# Learning from substitutions in a minibinder against a TonB C-terminal domain-containing protein from Pelagicoccus

Target: MNKTITVLAIYTLAITGCKTTDRPKNDEGYETPNPMLKDRPSELKDVDIKPTIIRTGDPKLPIEFQGEINAVVSLIVTREGRPLKPHIDKTNYPEYNSLVLAFVDTFEFNSAKHDGNSVAVWVPVPIILSN

Starting minibinder: QKNNKKSKITPMQIGNFWFVFAGLSEEKIKELIKKLKKAEDKSKSDEEFFEKMEEIMEKFEKEEKQ

Co-folded model of the target and the binder:
């Protein structure tokens, strides 16, 4: 049951080197193609062309909501321009996390490019919602 | 038949980052965009801009009415 949430630390840490775990990744020859197993997502700094938002759907804020949600959501923009694995990095209103994630699922993007190919990329998206 | 009081969704790219504002007044959005564009202009990397962006957003949230 050990997870995981310390993904960010892995990126920037000056992990003291050692022969780290760059051996057996996920190269074990899956036999079933998994559509989510396209590529390991890039970081924004590593792509030639950043993704762009084409459109969003509508957030479903309750009519009586009178606050202001301020959240940062990190997500993968896939090679097809769709959001994948969104998660809340920061929010002032955690009770609305499911709503914010559902709103993000409506986003459509132009994908990132690297060396002329569409690539998946992690992006943070600041979102402010109010009625 | 659009009215001004509806939740308007404004996705906007500033630098390499996309922001999504919904339901904010036009004046608040203009002020945020101005601060964010200035911070992007002063930044030498996306990481530097992201750090400044987070500070701007946190400060904006705390000052919401000040």
């Amino acid at each position: 049951m050990n997870k995981t949430i310390t993904v960010l630390a892995i990126y920037t840490l000056a992990i003291t080197g050692c022969k780290t775990t760059d051996r057996p990744k996920n190269d074990e020859g899956y036999e079933t193609p998994n559509p989510m197993l396209k590529d390991r997502p890039s970081e924004l700094k590593d792509v030639d062309i950043k993704p762009t938002i084409i459109r969003t759907g509508d957030p479903k804020l309750p009519i009586e909501f009178q606050g202001e949600i301020n959240a940062v959501v990190s997500l993968i923009v896939t090679r097809e321009g769709r959001p994948l694995k969104p998660h809340i990095d920061k929010t002032n209103y955690p009770e609305y996390n499911s709503l914010v994630l559902a709103f993000v699922d409506t986003f459509e993007f132009n994908s990132a490019k690297h060396d002329g190919n569409s690539v998946a990329v992690w992006v943070p998206v600041p979102i402010i919602l109010s009625n | 038949q659009k009215n001004n009081k509806k939740s308007k969704i404004t996705p906007m790219q500033i630098g390499n980052f996309w922001f999504v504002f919904a339901g904010l007044s036009e004046e608040k959005i203009k002020e945020l965009i101005k601060k964010l564009k200035k911070a992007e202009d002063k930044s030498k990397s996306d990481e530097e801009f992201f750090e400044k962006m987070e500070e701007i957003m946190e400060k904006f949230e705390k000052e919401e009415k000040q």

Everything below, structures and outcomes alike, comes from computation; no binding has been measured.

## Trial 1: W18Y

Q: The starting design is the first baseline, the version each substitution is compared with. W18 lies in the binder's second strand. What happens when this large aromatic residue becomes tyrosine, which is also aromatic but smaller?

A: W18Y scores below the baseline, which stays as it is. In the baseline, the W18 side chain hydrogen-bonds to the backbone of the target's P51 and rests against the target's T52 and I53. With Y18 the model gives no trustworthy placement of the complex, so no replacement contacts can be read. Tryptophan's larger side chain probably suits this spot better.

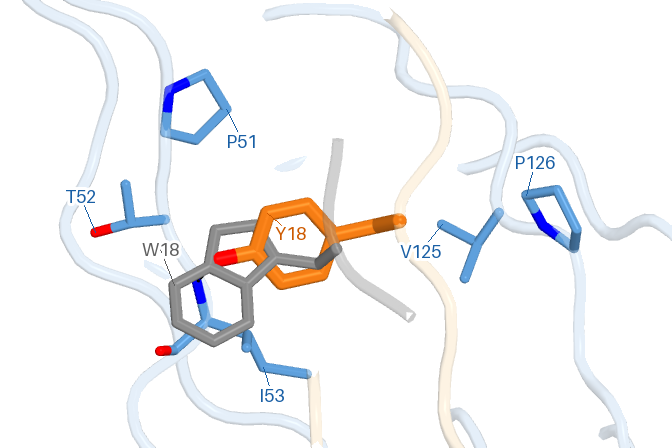
W18Y in close-up, with the old side chain gray, the new one orange and target residues P51, T52, I53, V125 and P126 blue. These views use one predicted model apiece and draw its polar contacts as dashes; the discussion ignores those that don't recur across predictions.

## Trial 2: N16D

Q: N16 sits in the loop just before the second strand. Aspartate is nearly the same size as asparagine but carries a negative charge. Does the charge matter here?

A: N16D is predicted to be strongly advantageous, and it becomes the new baseline. N16 only grazes the target's L44 and K50, whereas D16 settles against K50. Elsewhere, the binder's K28 gains a salt bridge with the target's E68. The likely reason for the gain is attraction between the new acid and the positively charged K50.

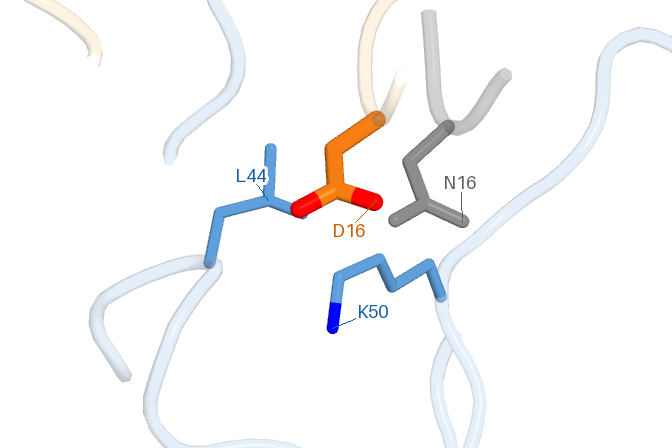
N16D in close-up, with target residues L44 and K50.

## Trial 3: N4Y

Q: N4 is in the loop near the start of the binder. The substitution replaces a small polar side chain with a large aromatic one. Does the extra bulk find a use?

A: The variant is predicted to bind more tightly than the baseline, and N4Y is carried forward. N4 has no lasting contact with the target, but Y4 lies against the target's K60. Nearby, the backbones of the binder's N3 and the target's I63 now hydrogen-bond, and the backbone of S7 bonds to the target's D58. Farther away, M53 of the binder reaches the target's P126. A plausible inference is that the tyrosine ring gives this loop a surface to hold on with.

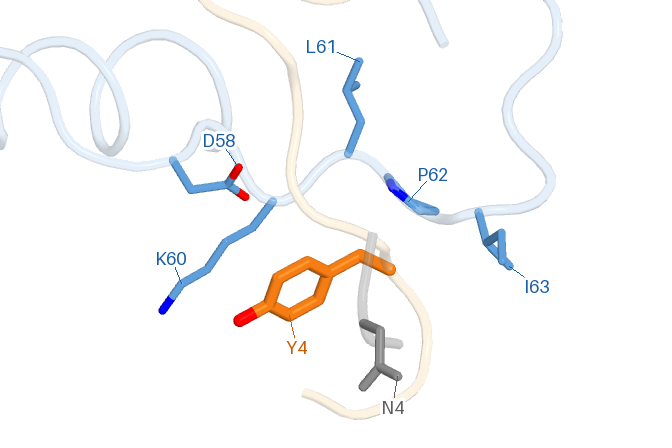
N4Y in close-up, with the old binder laid onto the new pose and target residues D58, K60, L61, P62 and I63.

## Trial 4: I9M

Q: I9 belongs to the first strand. Methionine is also hydrophobic, but its side chain is unbranched and more flexible. Is one greasy residue as good as another here?

A: I9M is predicted to be severely damaging, so the baseline keeps I9. Isoleucine packs against P59 and F103 of the target, while the methionine variant has no reliable modelled pose. Loss of hydrophobic character cannot be the explanation, since both residues are hydrophobic. The contacts do not show what is.

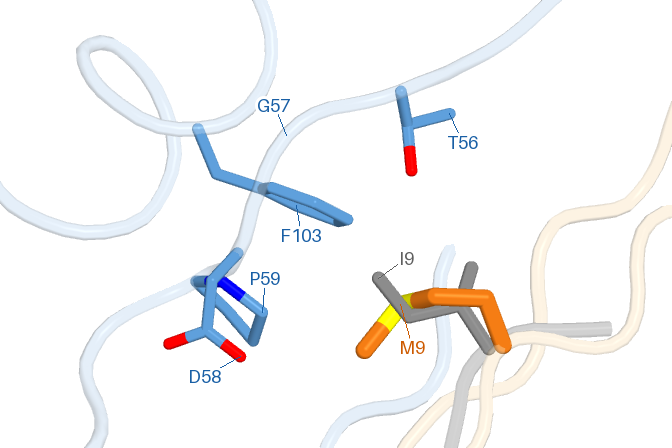
I9M in close-up, with the variant laid onto the earlier design's pose and target residues T56, G57, D58, P59 and F103.

## Trial 5: E64N

Q: E64 follows the second helix, in the loop near the binder's end. Asparagine removes its negative charge. Does the interface notice?

A: The change is predicted to be neutral, scoring about level with the baseline, and it is not adopted. E64 places a negative charge close to the target's E68, which is also negative; N64 merely brushes that residue. At the same time, the binder's M57 loses its contact with the target's N70. Perhaps the relief of like-charge repulsion and the lost contact roughly cancel.

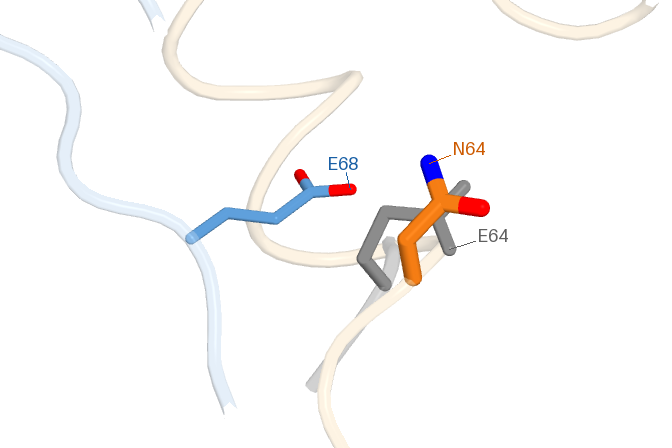
E64N in close-up, with target residue E68.

## Trial 6: V20H

Q: V20 is in the middle of the second strand. Histidine is larger than valine, polar and aromatic. Can this position accept it?

A: V20H scores far below the baseline and is dropped. The valine side chain sits against F103 and F107 of the target, while its backbone pairs with the backbones of the target's P126 and I128. With H20 the predicted complex can no longer be placed with confidence. One inference is that a polar ring is a poor substitute for a compact hydrophobic side chain beside two phenylalanines.

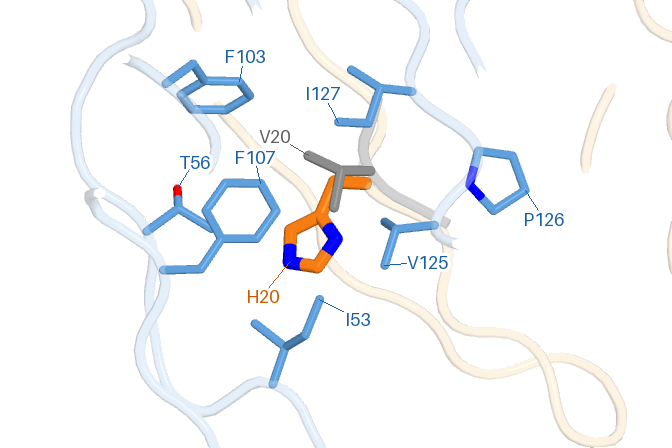
V20H in close-up, with the variant laid onto the earlier design's pose and target residues I53, T56, F103, F107, V125, P126 and I127.

## Trial 7: W18Y

Q: This is the substitution from the first trial, now made in a baseline that carries D16 and Y4. Does the new background change the answer?

A: It is predicted to bind much more weakly than the baseline, which again keeps W18. This time the pose can be read. Y18 still packs on the target's T52 and I53, but the side-chain hydrogen bond to the backbone of P51 is gone. The binder's Y4 also picks up contact with the target's D58, without rescuing the variant. The missing hydrogen bond is the most likely reason for the drop.

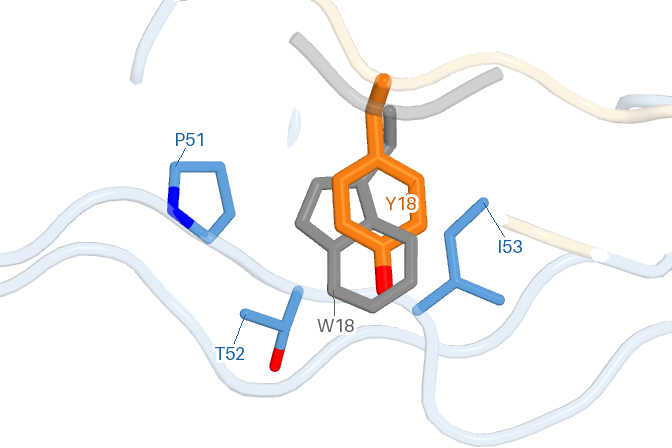
W18Y in close-up on the later baseline, with target residues P51, T52 and I53.

## Trial 8: W18A + A22L

Q: Two substitutions in the second strand come together. W18A trims a large aromatic side chain to a methyl group, while A22L enlarges a small one. Can bulk in one place make up for its loss in another?

A: The pair is predicted to be highly deleterious, and the baseline is unchanged. Before the change, W18 makes its hydrogen bond to P51 and its contacts with T52 and I53. A22 packs on the target's L129, and its backbone pairs with those of I128 and S130. Afterwards there is no dependable pose for either residue. Loss of the tryptophan probably contributes, given the result for tyrosine, but the share due to A22L cannot be separated.

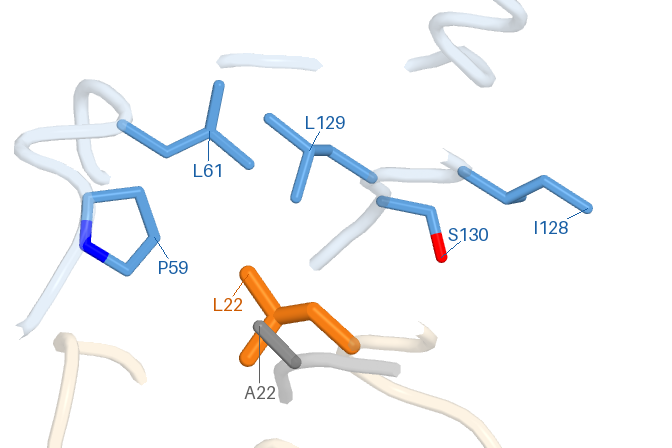
A22L in close-up, with target residues P59, L61, I128, L129 and S130.

## Trial 9: F50I

Q: F50 is on the second helix. Isoleucine stays hydrophobic but gives up the aromatic ring. Is greasiness enough?

A: F50I scores below the baseline and is not kept. F50 packs on V72 and P124 of the target, while I50 loses both and only skims L8. The likely reason is size: the shorter side chain does not fill the space that phenylalanine does.

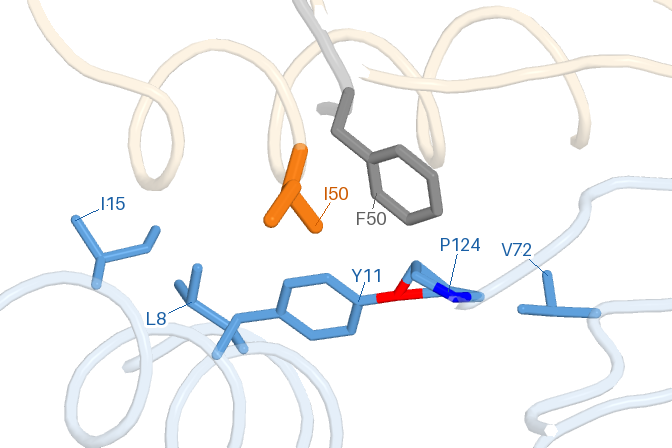
F50I in close-up, with target residues L8, Y11, I15, V72 and P124.

## Trial 10: V20A + E61K

Q: V20A shortens the hydrophobic side chain in the second strand, and E61K reverses a charge on the second helix. How does the combination fare?

A: It is predicted to be very damaging, so neither substitution is adopted. V20 contributes its packing on F103 and F107 and its backbone pairing with P126 and I128. E61 hydrogen-bonds to the target's N92 and lies against it. The variant has no confidently modelled interface to compare. Alanine may leave space unfilled beside the two phenylalanines, but the trial cannot divide the blame between the two changes.

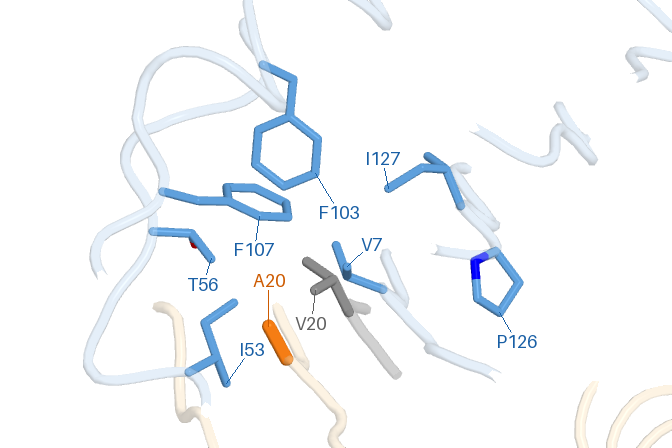
V20A in close-up, with target residues V7, I53, T56, F103, F107, P126 and I127.

## Trial 11: K6F + I9R

Q: Near the start of the binder, K6F swaps a charge for an aromatic ring in a loop, and I9R places a charge in the first strand. Does exchanging these characters work?

A: The double variant is predicted to bind far more weakly, and the baseline stands. K6 makes only slight contact with the target's D58, whereas I9 packs on P59 and F103. Neither new residue has a pose that can be trusted. A charged arginine is probably ill suited to the greasy contacts of I9, though the effect of K6F remains unknown.

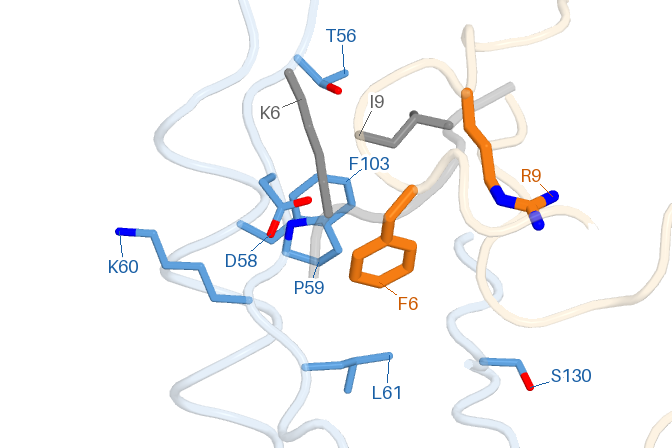
I9R and K6F in close-up, with the variant laid onto the earlier design's pose and target residues T56, D58, P59, K60, L61, F103 and S130.

## Trial 12: M53F + E61R

Q: Both substitutions are on the second helix. M53F exchanges a flexible hydrophobic side chain for an aromatic one, and E61R turns a negative charge into a positive one. Is the pair an upgrade?

A: Together they are predicted to be beneficial, and the double variant becomes the baseline. F53 packs on the target's P126, just as M53 does. R61 gives up the hydrogen bond to N92 but gains hydrogen bonds to N70, including one to its backbone, and packs on N70, K90 and N92. The binder's L32 now reaches I128, and E64 touches G67 and E68. Arginine's long, polar side chain may explain the broader contact at position 61, but the improvement belongs to the pair.

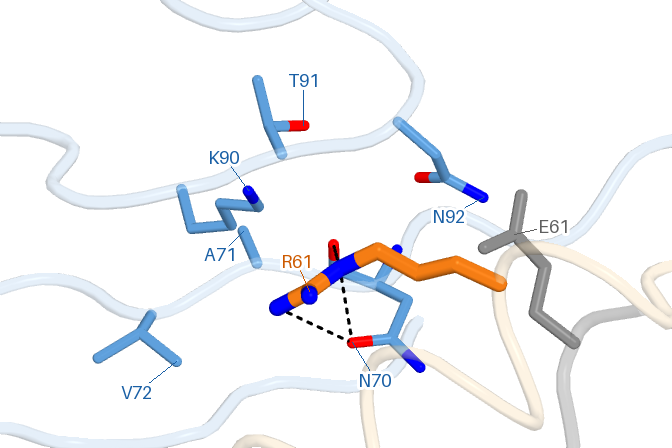
E61R in close-up, with target residues N70, A71, V72, K90, T91 and N92.

## Trial 13: S7T

Q: S7 sits in the loop before the first strand. Threonine keeps the hydroxyl and adds a methyl group. Is so small an addition harmless?

A: S7T is predicted to be unfavorable, and the baseline retains serine. Both residues pack on the target's P59, but the backbone hydrogen bond from position 7 to D58 disappears. The binder also loses K28's salt bridge with E68, L32's contact with I128 and M57's backbone hydrogen bond to N70. New contacts from F53 to V72 and from F60 to E68 do not compensate. Perhaps the added bulk disturbs a close fit.

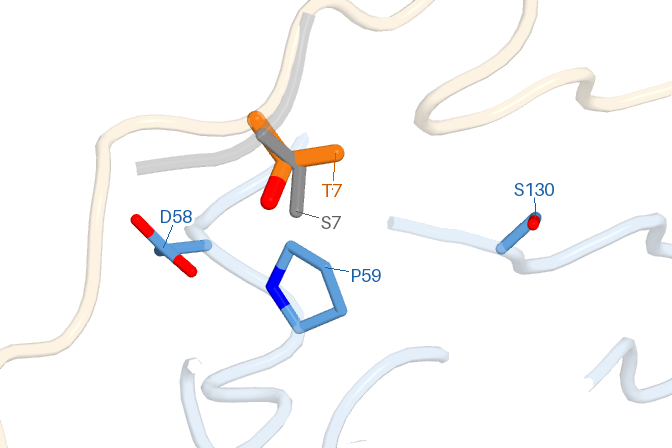
S7T in close-up, with target residues D58, P59 and S130.

## Trial 14: S7D

Q: The same serine now becomes aspartate, which is larger and negatively charged. Does an acid do any better?

A: No: S7D also scores below the baseline and is set aside. The backbone hydrogen bond to D58 and the packing on P59 both vanish, leaving D7 with glancing contact to the target's S130 and N131. The binder's A22, L32 and M57 lose packing on L129, I128 and P126 respectively. Charge cannot account for both results at this position, because threonine is neutral; a need for a small side chain could.

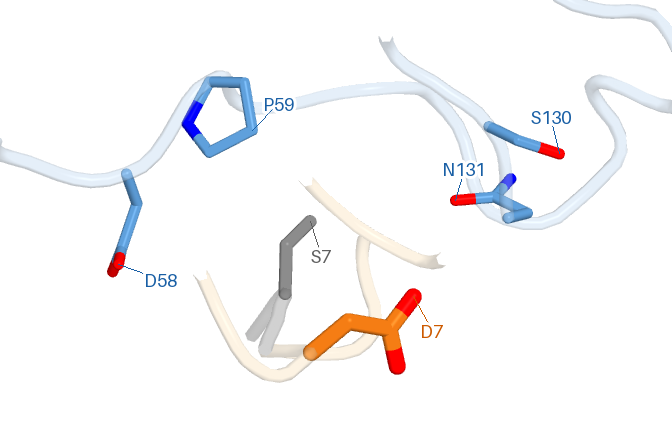
S7D in close-up, with target residues D58, P59, S130 and N131.

## Trial 15: Y4D

Q: Position 4, now tyrosine, is changed to aspartate. This removes the ring and adds a negative charge. Can the loop manage without its aromatic residue?

A: Y4D is predicted to bind more weakly, and Y4 stays in the baseline. Y4 packs on D58 and K60 of the target, but D4 has no lasting contact and the whole pose shifts. The hydrogen bonds from N3 to I63 and from S7 to D58 are lost, along with L32's contact with I128. E54 of the binder gains contact with K90. The short acid probably cannot replace the broad surface of the ring.

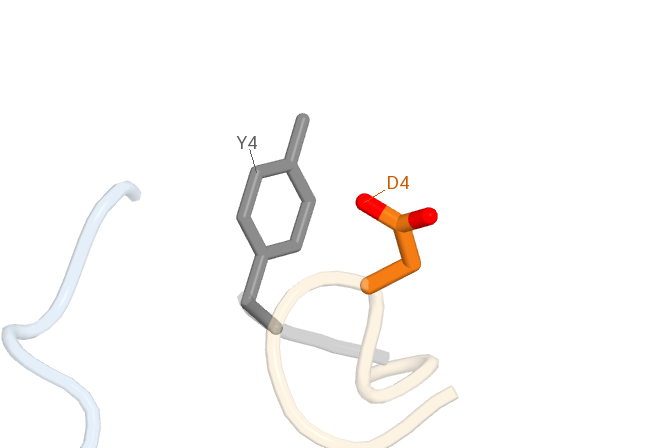
Y4D in close-up, with the old binder laid onto the new pose and no target residue close enough to be drawn.

## Trial 16: G23L

Q: G23 is in the loop right after the second strand. Leucine gives this bare position a sizable hydrophobic side chain. Is there room for it?

A: G23L scores far below the baseline, which keeps glycine. G23 barely meets S130 and N131, while L23 packs on the target's L61. The neighboring L24 gains S130, and F50 gains V72 and P126. Against this, K28 loses its salt bridge with E68, L32 its contact with I128, and M57 its backbone hydrogen bond to N70. The added bulk may force an adjustment that costs more than the new contacts return.

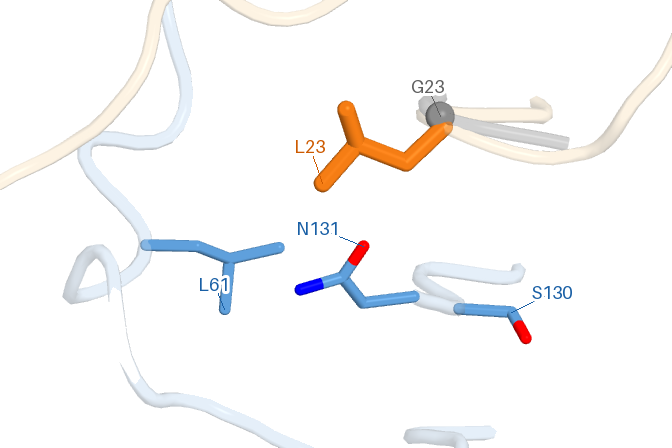
G23L in close-up, with target residues L61, S130 and N131.

## Trial 17: K5E

Q: K5 is in the loop near the binder's start. Glutamate reverses its charge. How sensitive is this position?

A: K5E is predicted to be tolerated, with a score close to the baseline's, and it is not carried forward. K5 only skims D58, L61 and N131 of the target, while E5 packs on I63. With so little contact at the outset, there is probably little to lose.

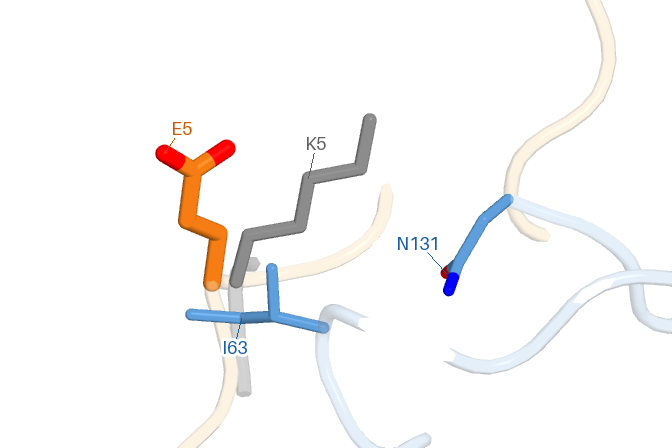
K5E in close-up, with target residues I63 and N131.

## Trial 18: V20W

Q: V20 is tested with tryptophan, which is hydrophobic but much larger. Does a bigger greasy surface help in the middle of the strand?

A: V20W is predicted to be profoundly deleterious, and the baseline keeps valine. The existing packing on F103 and F107 and the backbone pairing with P126 and I128 give way to a complex with no dependable pose. Tryptophan is probably too large for the space valine occupies.

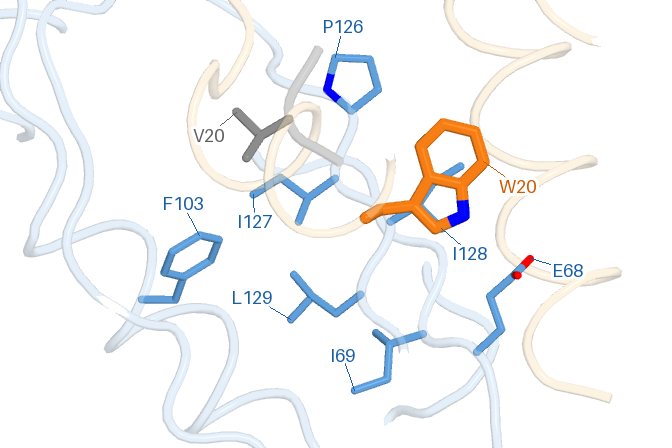
V20W in close-up, with the variant laid onto the earlier design's pose and target residues E68, I69, F103, P126, I127, I128 and L129.

## The final design

The best design is the baseline set by M53F + E61R, which also carries N16D and N4Y. It scores far above the starting design, and its interface is modelled with confidence.

Final minibinder: QKNYKKSKITPMQIGDFWFVFAGLSEEKIKELIKKLKKAEDKSKSDEEFFEKFEEIMEKFRKEEKQ

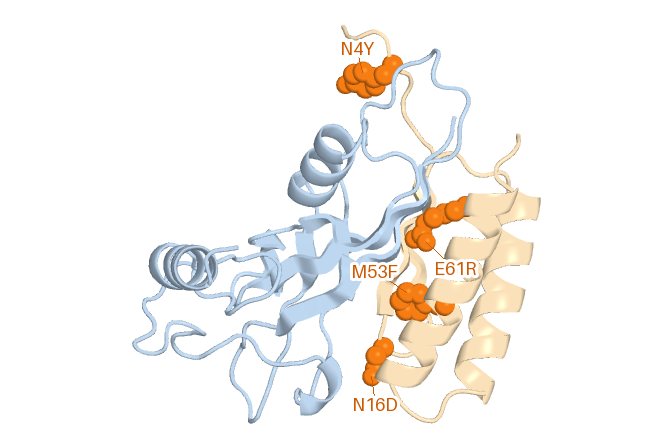
The whole final complex, with the target pale blue, the binder pale orange and the side chains that differ from the start shown as orange spheres.

## What this target wants from a binder

The predictions favor a compact hydrophobic core on the binder's two strands. Position 20 faces F103 and F107 and favors valine: histidine and tryptophan each fail badly alone, and alanine fails alongside E61K. Position 9, against P59 and F103, favors isoleucine. Methionine fails there alone, so being hydrophobic is not enough, and arginine fails in a pair. At position 18, tryptophan combines packing on T52 and I53 with a hydrogen bond to the backbone of P51, and tyrosine is predicted to be worse in both backgrounds tried.

Around that core, the favored side chains match their surroundings. An acid at position 16 suits K50. An aromatic ring at position 4 suits the stretch around D58 and K60, where asparagine and aspartate both score lower. On the second helix, phenylalanine at position 50 is favored over isoleucine beside V72 and P124. Arginine at 61 reaches N70, K90 and N92, and phenylalanine at 53 meets P126, but these two were introduced together, so their separate values remain open.

Small residues matter too. The predictions favor serine at position 7, where both larger replacements lose the backbone hydrogen bond to D58, and glycine at 23, where leucine is costly despite its new contacts. Positions 5 and 64 look more forgiving, though each was tested with only one replacement.

What to avoid, then, is polarity or excess bulk at position 20, trimming the aromatic residues at 4, 18 and 50, and adding bulk at 7 or 23. New contacts alone are a poor guide: several variants gain some and still score lower, often while losing hydrogen bonds or salt bridges elsewhere.